# Mutating a nanobody against a Bacillus YopX family protein

The surface covered by the starting nanobody combines strands and loops, with aromatic and aliphatic side chains lying among charged and polar ones. It belongs to a YopX family protein from the Bacillus cereus group.

Target: MFSTVYDIRFKGLSLDGKWFEGLVDFKHVGQTVATFIDKHQVKKDTVGQYIGMDGAKGELLYVGDVVKVEYKEFGKVPAVIEWDRESRSIKLAVYDNVKAIGDKPYDTMTLEGFMDGDLERIGNVHSDADKAVWGA

Starting nanobody: QVQLVESGGGLVQPGGSLRLSCAASGSGGLALLMGWYRQAPGEQRESVASMVYGGKTTYADSVKGRFTISRDNAKNTVALQMNSLKPEDTAVYYCHAEILTRGGILEYWGQGTQVTVSS

Predicted starting complex, target first:
Amino acid sequence: MFSTVYDIRFKGLSLDGKWFEGLVDFKHVGQTVATFIDKHQVKKDTVGQYIGMDGAKGELLYVGDVVKVEYKEFGKVPAVIEWDRESRSIKLAVYDNVKAIGDKPYDTMTLEGFMDGDLERIGNVHSDADKAVWGA
Amino acid sequence: QVQLVESGGGLVQPGGSLRLSCAASGSGGLALLMGWYRQAPGEQRESVASMVYGGKTTYADSVKGRFTISRDNAKNTVALQMNSLKPEDTAVYYCHAEILTRGGILEYWGQGTQVTVSS
């Protein structure tokens, strides 16, 4: 089963603001570890796992990504891909608009029924550059 | 809530062996790194051995060839086989893990288990 071996991927934001994808590695520094992806140091709190689903433009989707999703009669709204501890599953945290991200979400949705290409990535919660272009 | 539970410490004569074990319980995430640190009285905590989820290992120079780290990813456990023990290995040994959660990678420590090597 070759696909399951190759589905383990992560991305993280480097110290100088660039995204890197791949496997996570560690280097010991004093009494702790530094986190690396694709040989670049990344910030631990930005690391997210590939969810096994590709977006509308063929992009890989990761926990922490912000996507546009059809939501009831409201049309396309922003949602954050999150790991939900309570259900132990990946869910979409739905918001009224991108500026509300970080507050309490309006609703949550499961990924049930979504196919590759149904979700369009518009940014990531950890990227200041993406936040600057949201809602324009 | 994640808890790291250590076992296997104790008193042993120089040249003897011990096996430490650590299990991550209550985990809701992926343990990307598991390993062991140690701290002797009056010293800073130091890395002893670690293993990334993909199998790559790192050892302190002072333990290479004597200590072997292993993981059982299905059981979320890590073990340290300590052979040819010396009095200088006397320390509290701490299980350490870096676990991917919704808030990114978080660091966890066990309570420690005493290893004493004395003649």

All structures and binding effects here come from computation, and none from measurement. Residues are numbered sequentially along each chain, not by an antibody scheme. CDR1, CDR2 and CDR3 are the nanobody's binding loops.

## Leu100 to Tyr and Ile105 to Leu

In the binder's CDR3, Leu100 rests on target Phe10 and Val47. Ile105 touches target Lys44 and Val47 and shares a backbone hydrogen bond with Lys44.

Relative to the starting design, the pair strengthens the predicted association, and both mutations are kept. Tyr100 retains the old contacts, reaches target Gly48 and Gln49, and hydrogen-bonds to the Gln49 backbone. Leu105 gains target Phe26 but loses its backbone bond. Tyrosine's longer reach may help, though neither mutation is tested alone.

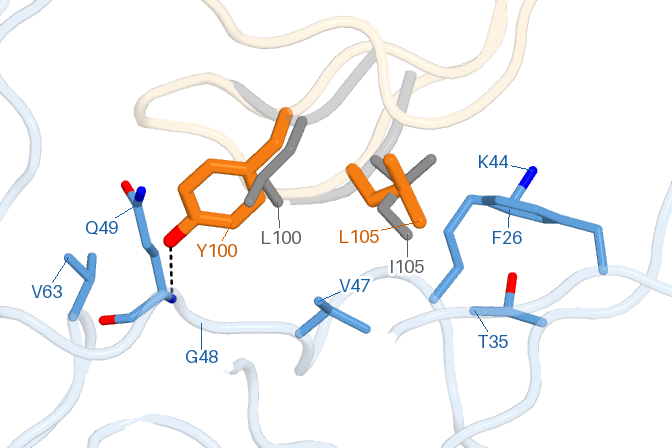
Leu100 to Tyr and Ile105 to Leu near target Lys44, Val47 and Gln49, with old side chains gray, new ones orange and target residues blue. Throughout, dashed lines are the polar contacts of just the one model drawn; the description keeps to bonds found in a majority of the models.

## Leu33 to Asn and Tyr100 to Phe

Binder Leu33, in CDR1, lies against target Phe26 and Val33, while Tyr100 bonds to the target's Gln49 backbone.

There is reason to expect that these mutations make binding much weaker. No reliable pose emerges. One makes a hydrophobic contact polar and the other removes a hydroxyl, so either could be responsible.

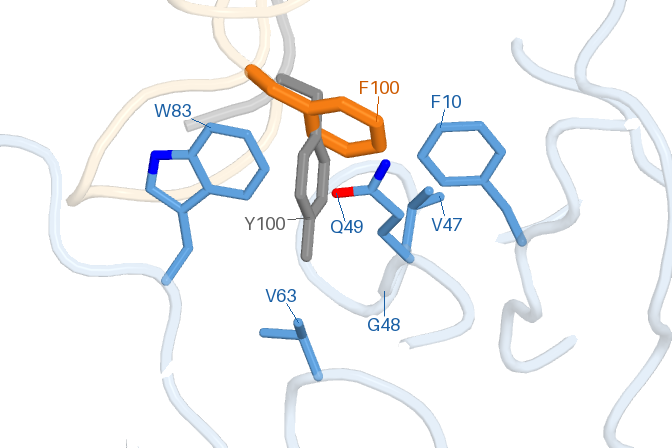
Tyr100 to Phe, laid onto the earlier pose, near target Phe10, Val47 and Gln49.

## Arg102 to Ser and Leu105 to Ala

In the best design so far, CDR3's Arg102 leans on target Trp83, and Leu105 contacts target Phe26, Lys44 and Val47.

Predicted affinity stands far below that of the best design so far. The binder's placement becomes uncertain, perhaps because shortening both side chains removes too much packing surface.

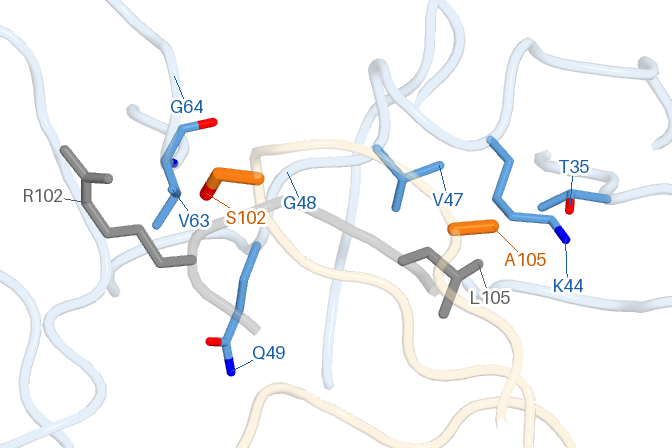
Arg102 to Ser and Leu105 to Ala, laid onto the earlier pose, with target Lys44, Val47 and Val63.

## Tyr100 to Thr

Binder Tyr100 spans target Phe10, Val47, Gly48 and Gln49.

With threonine there, the modelled affinity falls. The binder adopts a different pose, in which Thr100 hydrogen-bonds to target Asp96 and touches Tyr106. Threonine has a hydroxyl too, but is probably too short to stand in for tyrosine.

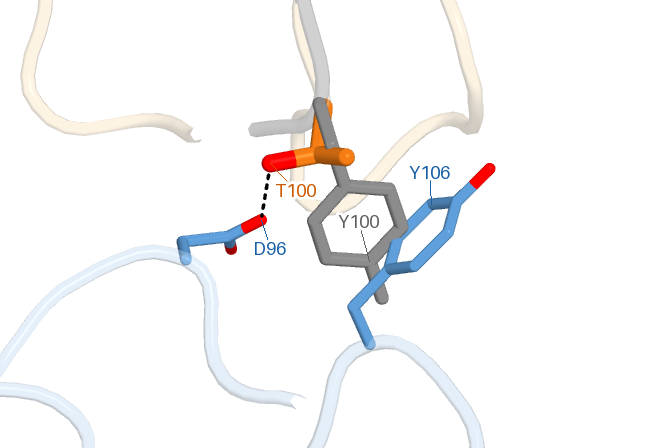
Tyr100 to Thr beside target Asp96 and Tyr106, with the old binder laid onto the new pose.

## Ser50 to Phe and Glu98 to Gly

Ser50, in CDR2, hydrogen-bonds to target His28. Glu98, in CDR3, touches target Phe26 and Val33 and forms a salt bridge with Lys44.

Relative to the best design so far, the pair weakens the computed association. The pose shifts: Phe50 meets target Val33, Gly98 makes no lasting contact, and the binder's framework Tyr37 leaves His28. Losing either polar link could explain the decline.

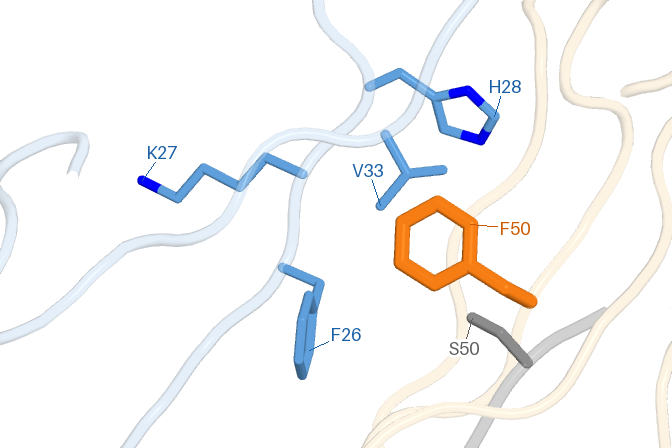
Ser50 to Phe near target Phe26, His28 and Val33.

## Leu33 to Asn

This mutant changes only binder Leu33, which covers target Phe26 and Val33.

Binding is expected to be much weaker, and no dependable pose is found. A polar amide probably suits this hydrophobic patch poorly. Since Asn33 alone does so much damage, its earlier pairing says little about Phe100.

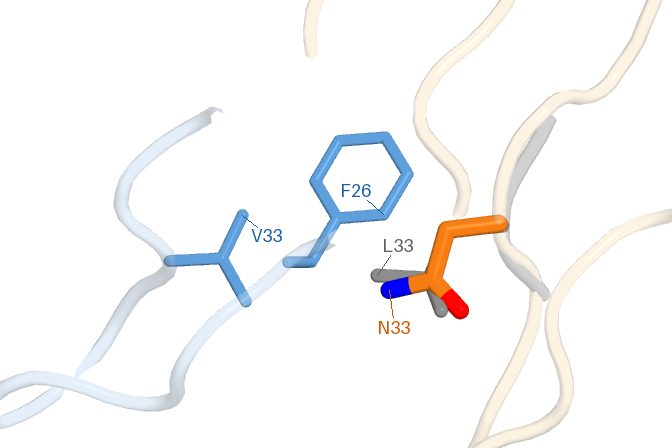
Leu33 to Asn, laid onto the earlier pose, beside target Phe26 and Val33.

## Leu105 to Trp

Binder Leu105 sits against target Phe26, Lys44 and Val47.

With tryptophan, predicted affinity stands below that of the best design so far. Trp105 adds target Val24 and Thr35, but binder Thr58 loses target His28, and binder Glu107 loses its bond to target Thr32. The bulky ring seems to gain local contact at the expense of fit elsewhere.

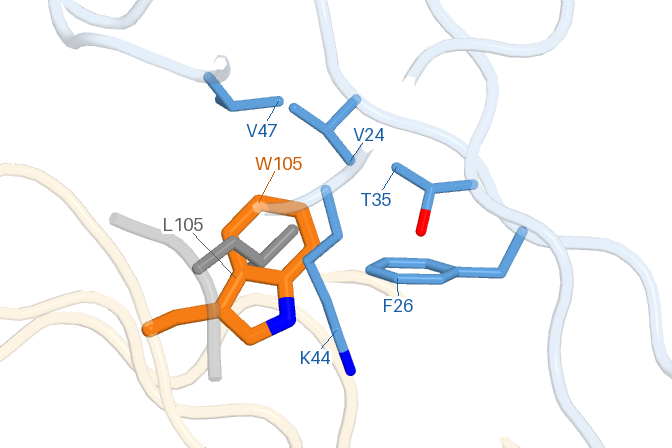
Leu105 to Trp among target Val24, Phe26, Thr35, Lys44 and Val47.

## Leu32 to Ile and Tyr100 to Ile

Leu32, in CDR1, nestles against target Phe10, Val24 and Phe26. Binder Tyr100 also touches Phe10 and extends to Gln49.

With both mutations, the modelled affinity falls sharply. The complex has no trustworthy pose. Isoleucine branches close to the backbone, which may fit poorly at 32, and it cannot supply the side-chain hydrogen bond at 100.

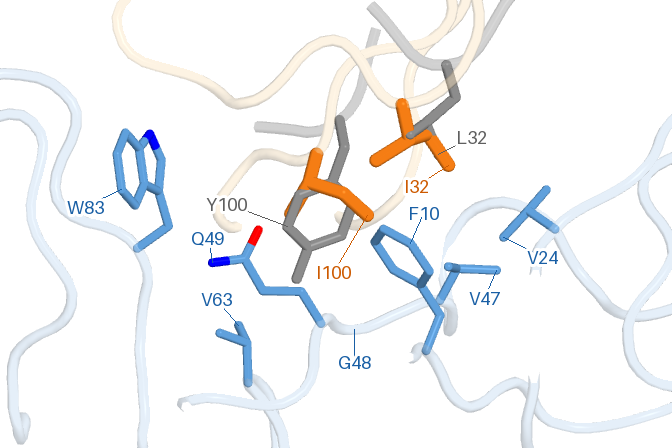
Tyr100 to Ile and Leu32 to Ile near target Phe10, Val24 and Gln49.

## Arg102 to Gln

Binder Arg102 lies against target Trp83.

Glutamine strengthens the predicted association, and this mutant becomes the best design so far. Gln102 touches the same tryptophan, so the contacts do not explain the gain. Removing a positive charge near target Arg85 is one possible benefit.

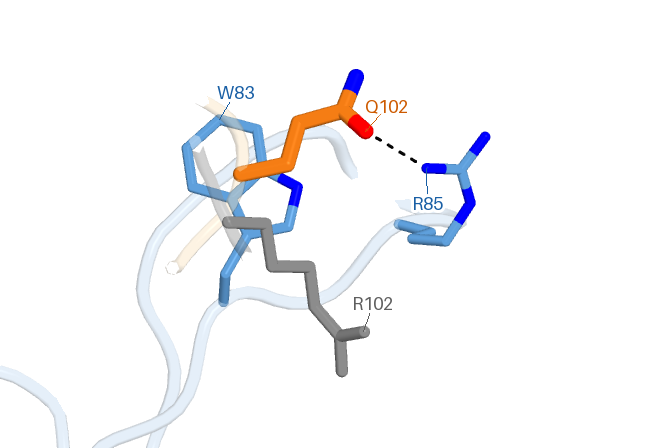
Arg102 to Gln near target Trp83 and Arg85, with the old binder laid onto the new pose.

## Ser50 to Ala

The hydroxyl of binder Ser50 bonds to target His28.

There is reason to expect that alanine makes binding much weaker. Ala50 only grazes target Val33, the pose shifts, and binder Tyr37 again loses His28. The serine probably holds this region in register. The Phe50 mutant also lost that bond, though its ring may have partly compensated.

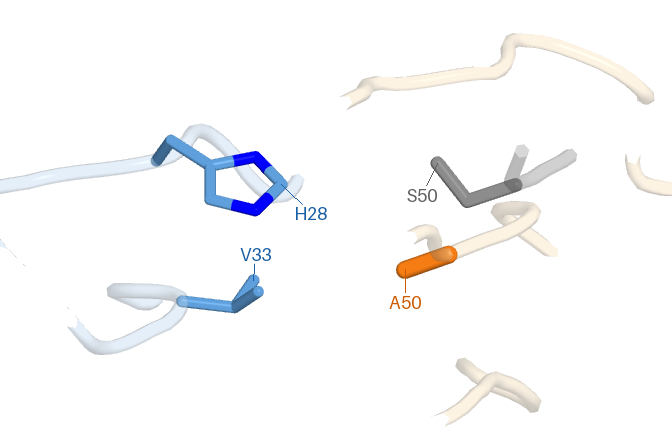
Ser50 to Ala near target His28 and Val33.

## Tyr53 to Phe and Glu107 to Asp

Tyr53, in CDR2, touches target Ile8, and Glu107, in CDR3, hydrogen-bonds to target Thr32.

Computed affinity stands below that of the best design so far. Phe53 keeps Ile8, while the shorter Asp107 trades Thr32 for a salt bridge with target Lys44. Binder Tyr37 also loses its bond to the Thr32 backbone. The new bridge may not repay these losses, although Phe53 could share the blame.

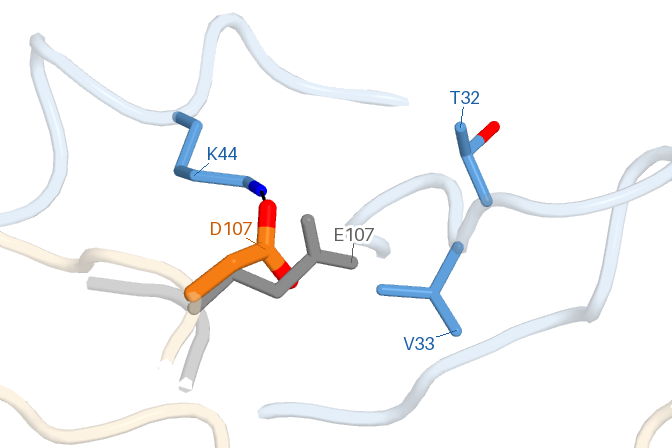
Glu107 to Asp near target Thr32, Val33 and Lys44.

## Lys56 to Arg and Glu98 to Arg

Both binder residues form salt bridges, CDR2's Lys56 with target Asp25 and Glu98 with target Lys44.

With the two arginines, predicted affinity falls steeply. No convincing pose remains. Reversing the charge opposite Lys44 is the likelier cause, since position 56 stays positive, but the two are not separated.

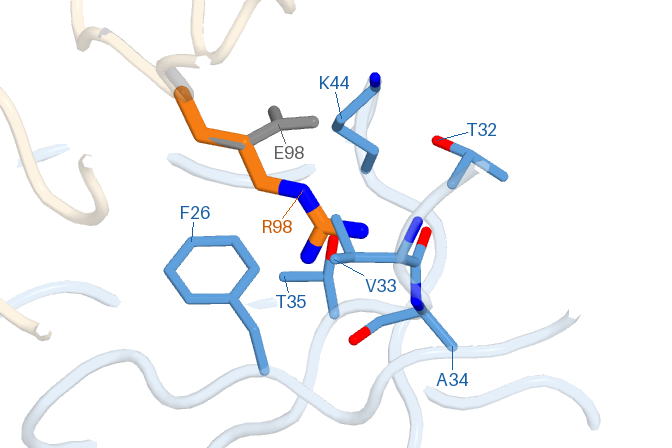
Glu98 to Arg, laid onto the earlier pose, near target Phe26, Val33 and Lys44.

## Tyr100 to Gln and Leu105 to Val

Binder Tyr100 and Leu105 share target Val47, with the tyrosine also touching Phe10 and the leucine Phe26.

Relative to the best design so far, the pair greatly weakens the modelled association. The binder cannot be placed with confidence, perhaps because both replacements offer less hydrophobic surface.

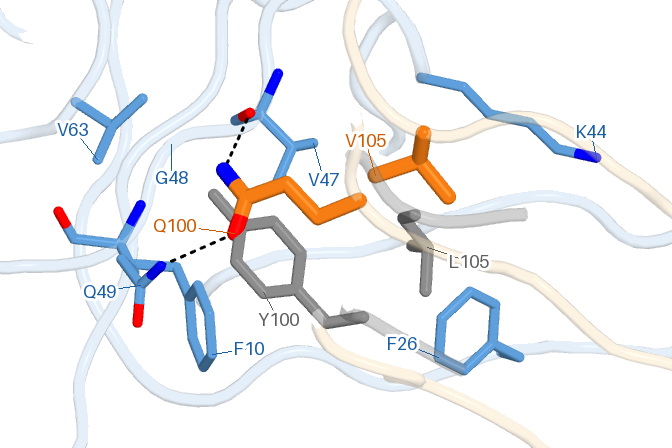
Tyr100 to Gln and Leu105 to Val near target Phe10, Phe26, Val47 and Gln49.

## Tyr100 to Met

Binder Tyr100 covers target Phe10 and Val47 and reaches Gly48 and Gln49.

Methionine is expected to make binding much weaker. Met100 keeps Phe10 and Val47 but loses Gly48, Gln49 and the hydrogen bond. Hydrophobic contact alone seems unable to replace tyrosine's ring and hydroxyl.

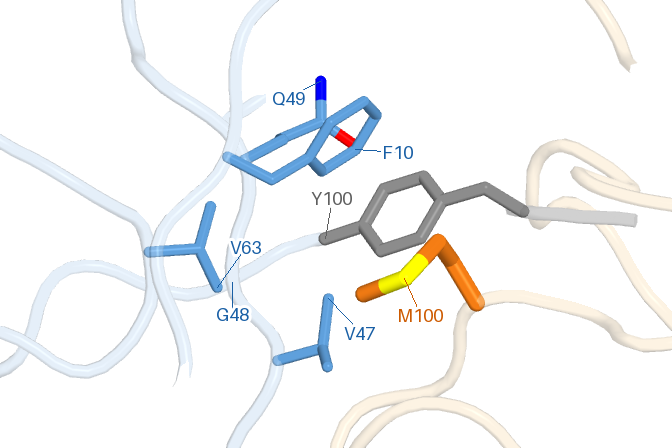
Tyr100 to Met near target Phe10, Val47, Gly48 and Gln49.

## Leu32 to Pro and Thr58 to Asp

Binder Leu32 contacts target Phe10, Val24 and Phe26, while Thr58, in CDR2, rests on target His28.

Predicted affinity stands far below that of the best design so far, with no credible pose. Proline may distort CDR1, and aspartate adds charge at a packing contact, so either could be the cause.

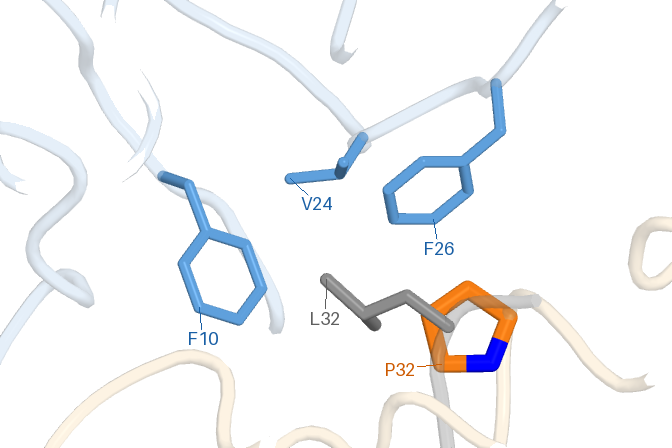
Leu32 to Pro beside target Phe10, Val24 and Phe26.

## Gly103 to Asn and Leu105 to Ile

In CDR3, Gly103 only brushes target Trp83, and Leu105 meets target Phe26, Lys44 and Val47.

With these mutations, the computed affinity rises, and both are kept. Asn103 lightly touches target Asp45. Ile105, the starting residue, gives up Phe26 but regains the backbone bond with Lys44, and binder Tyr53 now bonds to the target's Ile8 backbone. These bonds may explain the gain, though neither mutation can be credited alone.

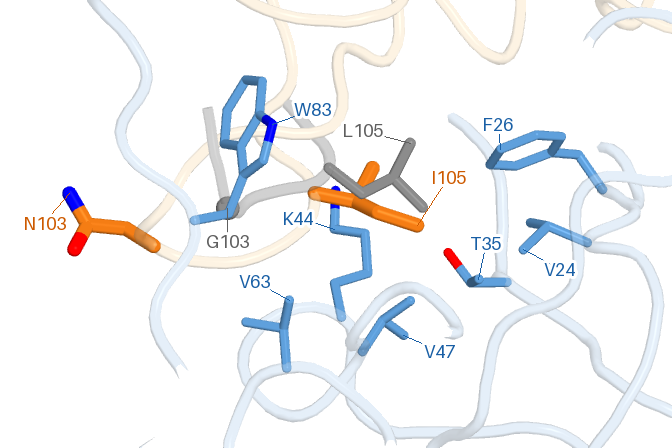
Leu105 to Ile and Gly103 to Asn near target Phe26, Lys44, Val47 and Trp83.

## The best design overall

The best design differs from the start by Leu100 to Tyr, Arg102 to Gln and Gly103 to Asn. It is predicted to bind much more strongly, through a confidently modelled interface.

Final nanobody: QVQLVESGGGLVQPGGSLRLSCAASGSGGLALLMGWYRQAPGEQRESVASMVYGGKTTYADSVKGRFTISRDNAKNTVALQMNSLKPEDTAVYYCHAEIYTQNGILEYWGQGTQVTVSS

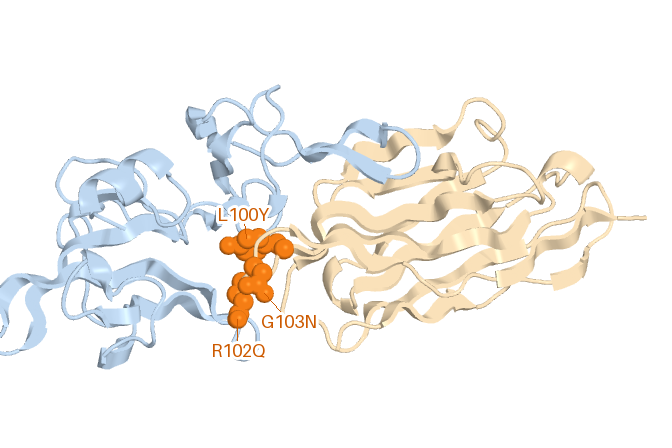
The whole final complex, with the target pale blue, the binder pale orange and side chains that differ from the start as orange spheres.

## What this target wants from a binder

The predictions favor hydrophobic cover for target Phe10, Val24, Phe26, Val33 and Val47. The binder supplies it with leucines at 32 and 33, a medium aliphatic residue at 105, and Tyr100, which also bonds to the target's Gln49 backbone. Single mutations support Leu33 and Tyr100 directly, while the case for Leu32 rests on paired ones.

Among polar contacts, they favor Ser50 facing target His28, and glutamine over arginine at 102 beside target Trp83. The best design also keeps binder Tyr37 on His28, Lys56 on Asp25, Glu98 on Lys44 and Glu107 on Thr32, though none is tested alone.

They argue against asparagine at 33, losing the hydroxyl at 50, threonine or methionine at 100, tryptophan at 105 and, less certainly, a positive charge at 98.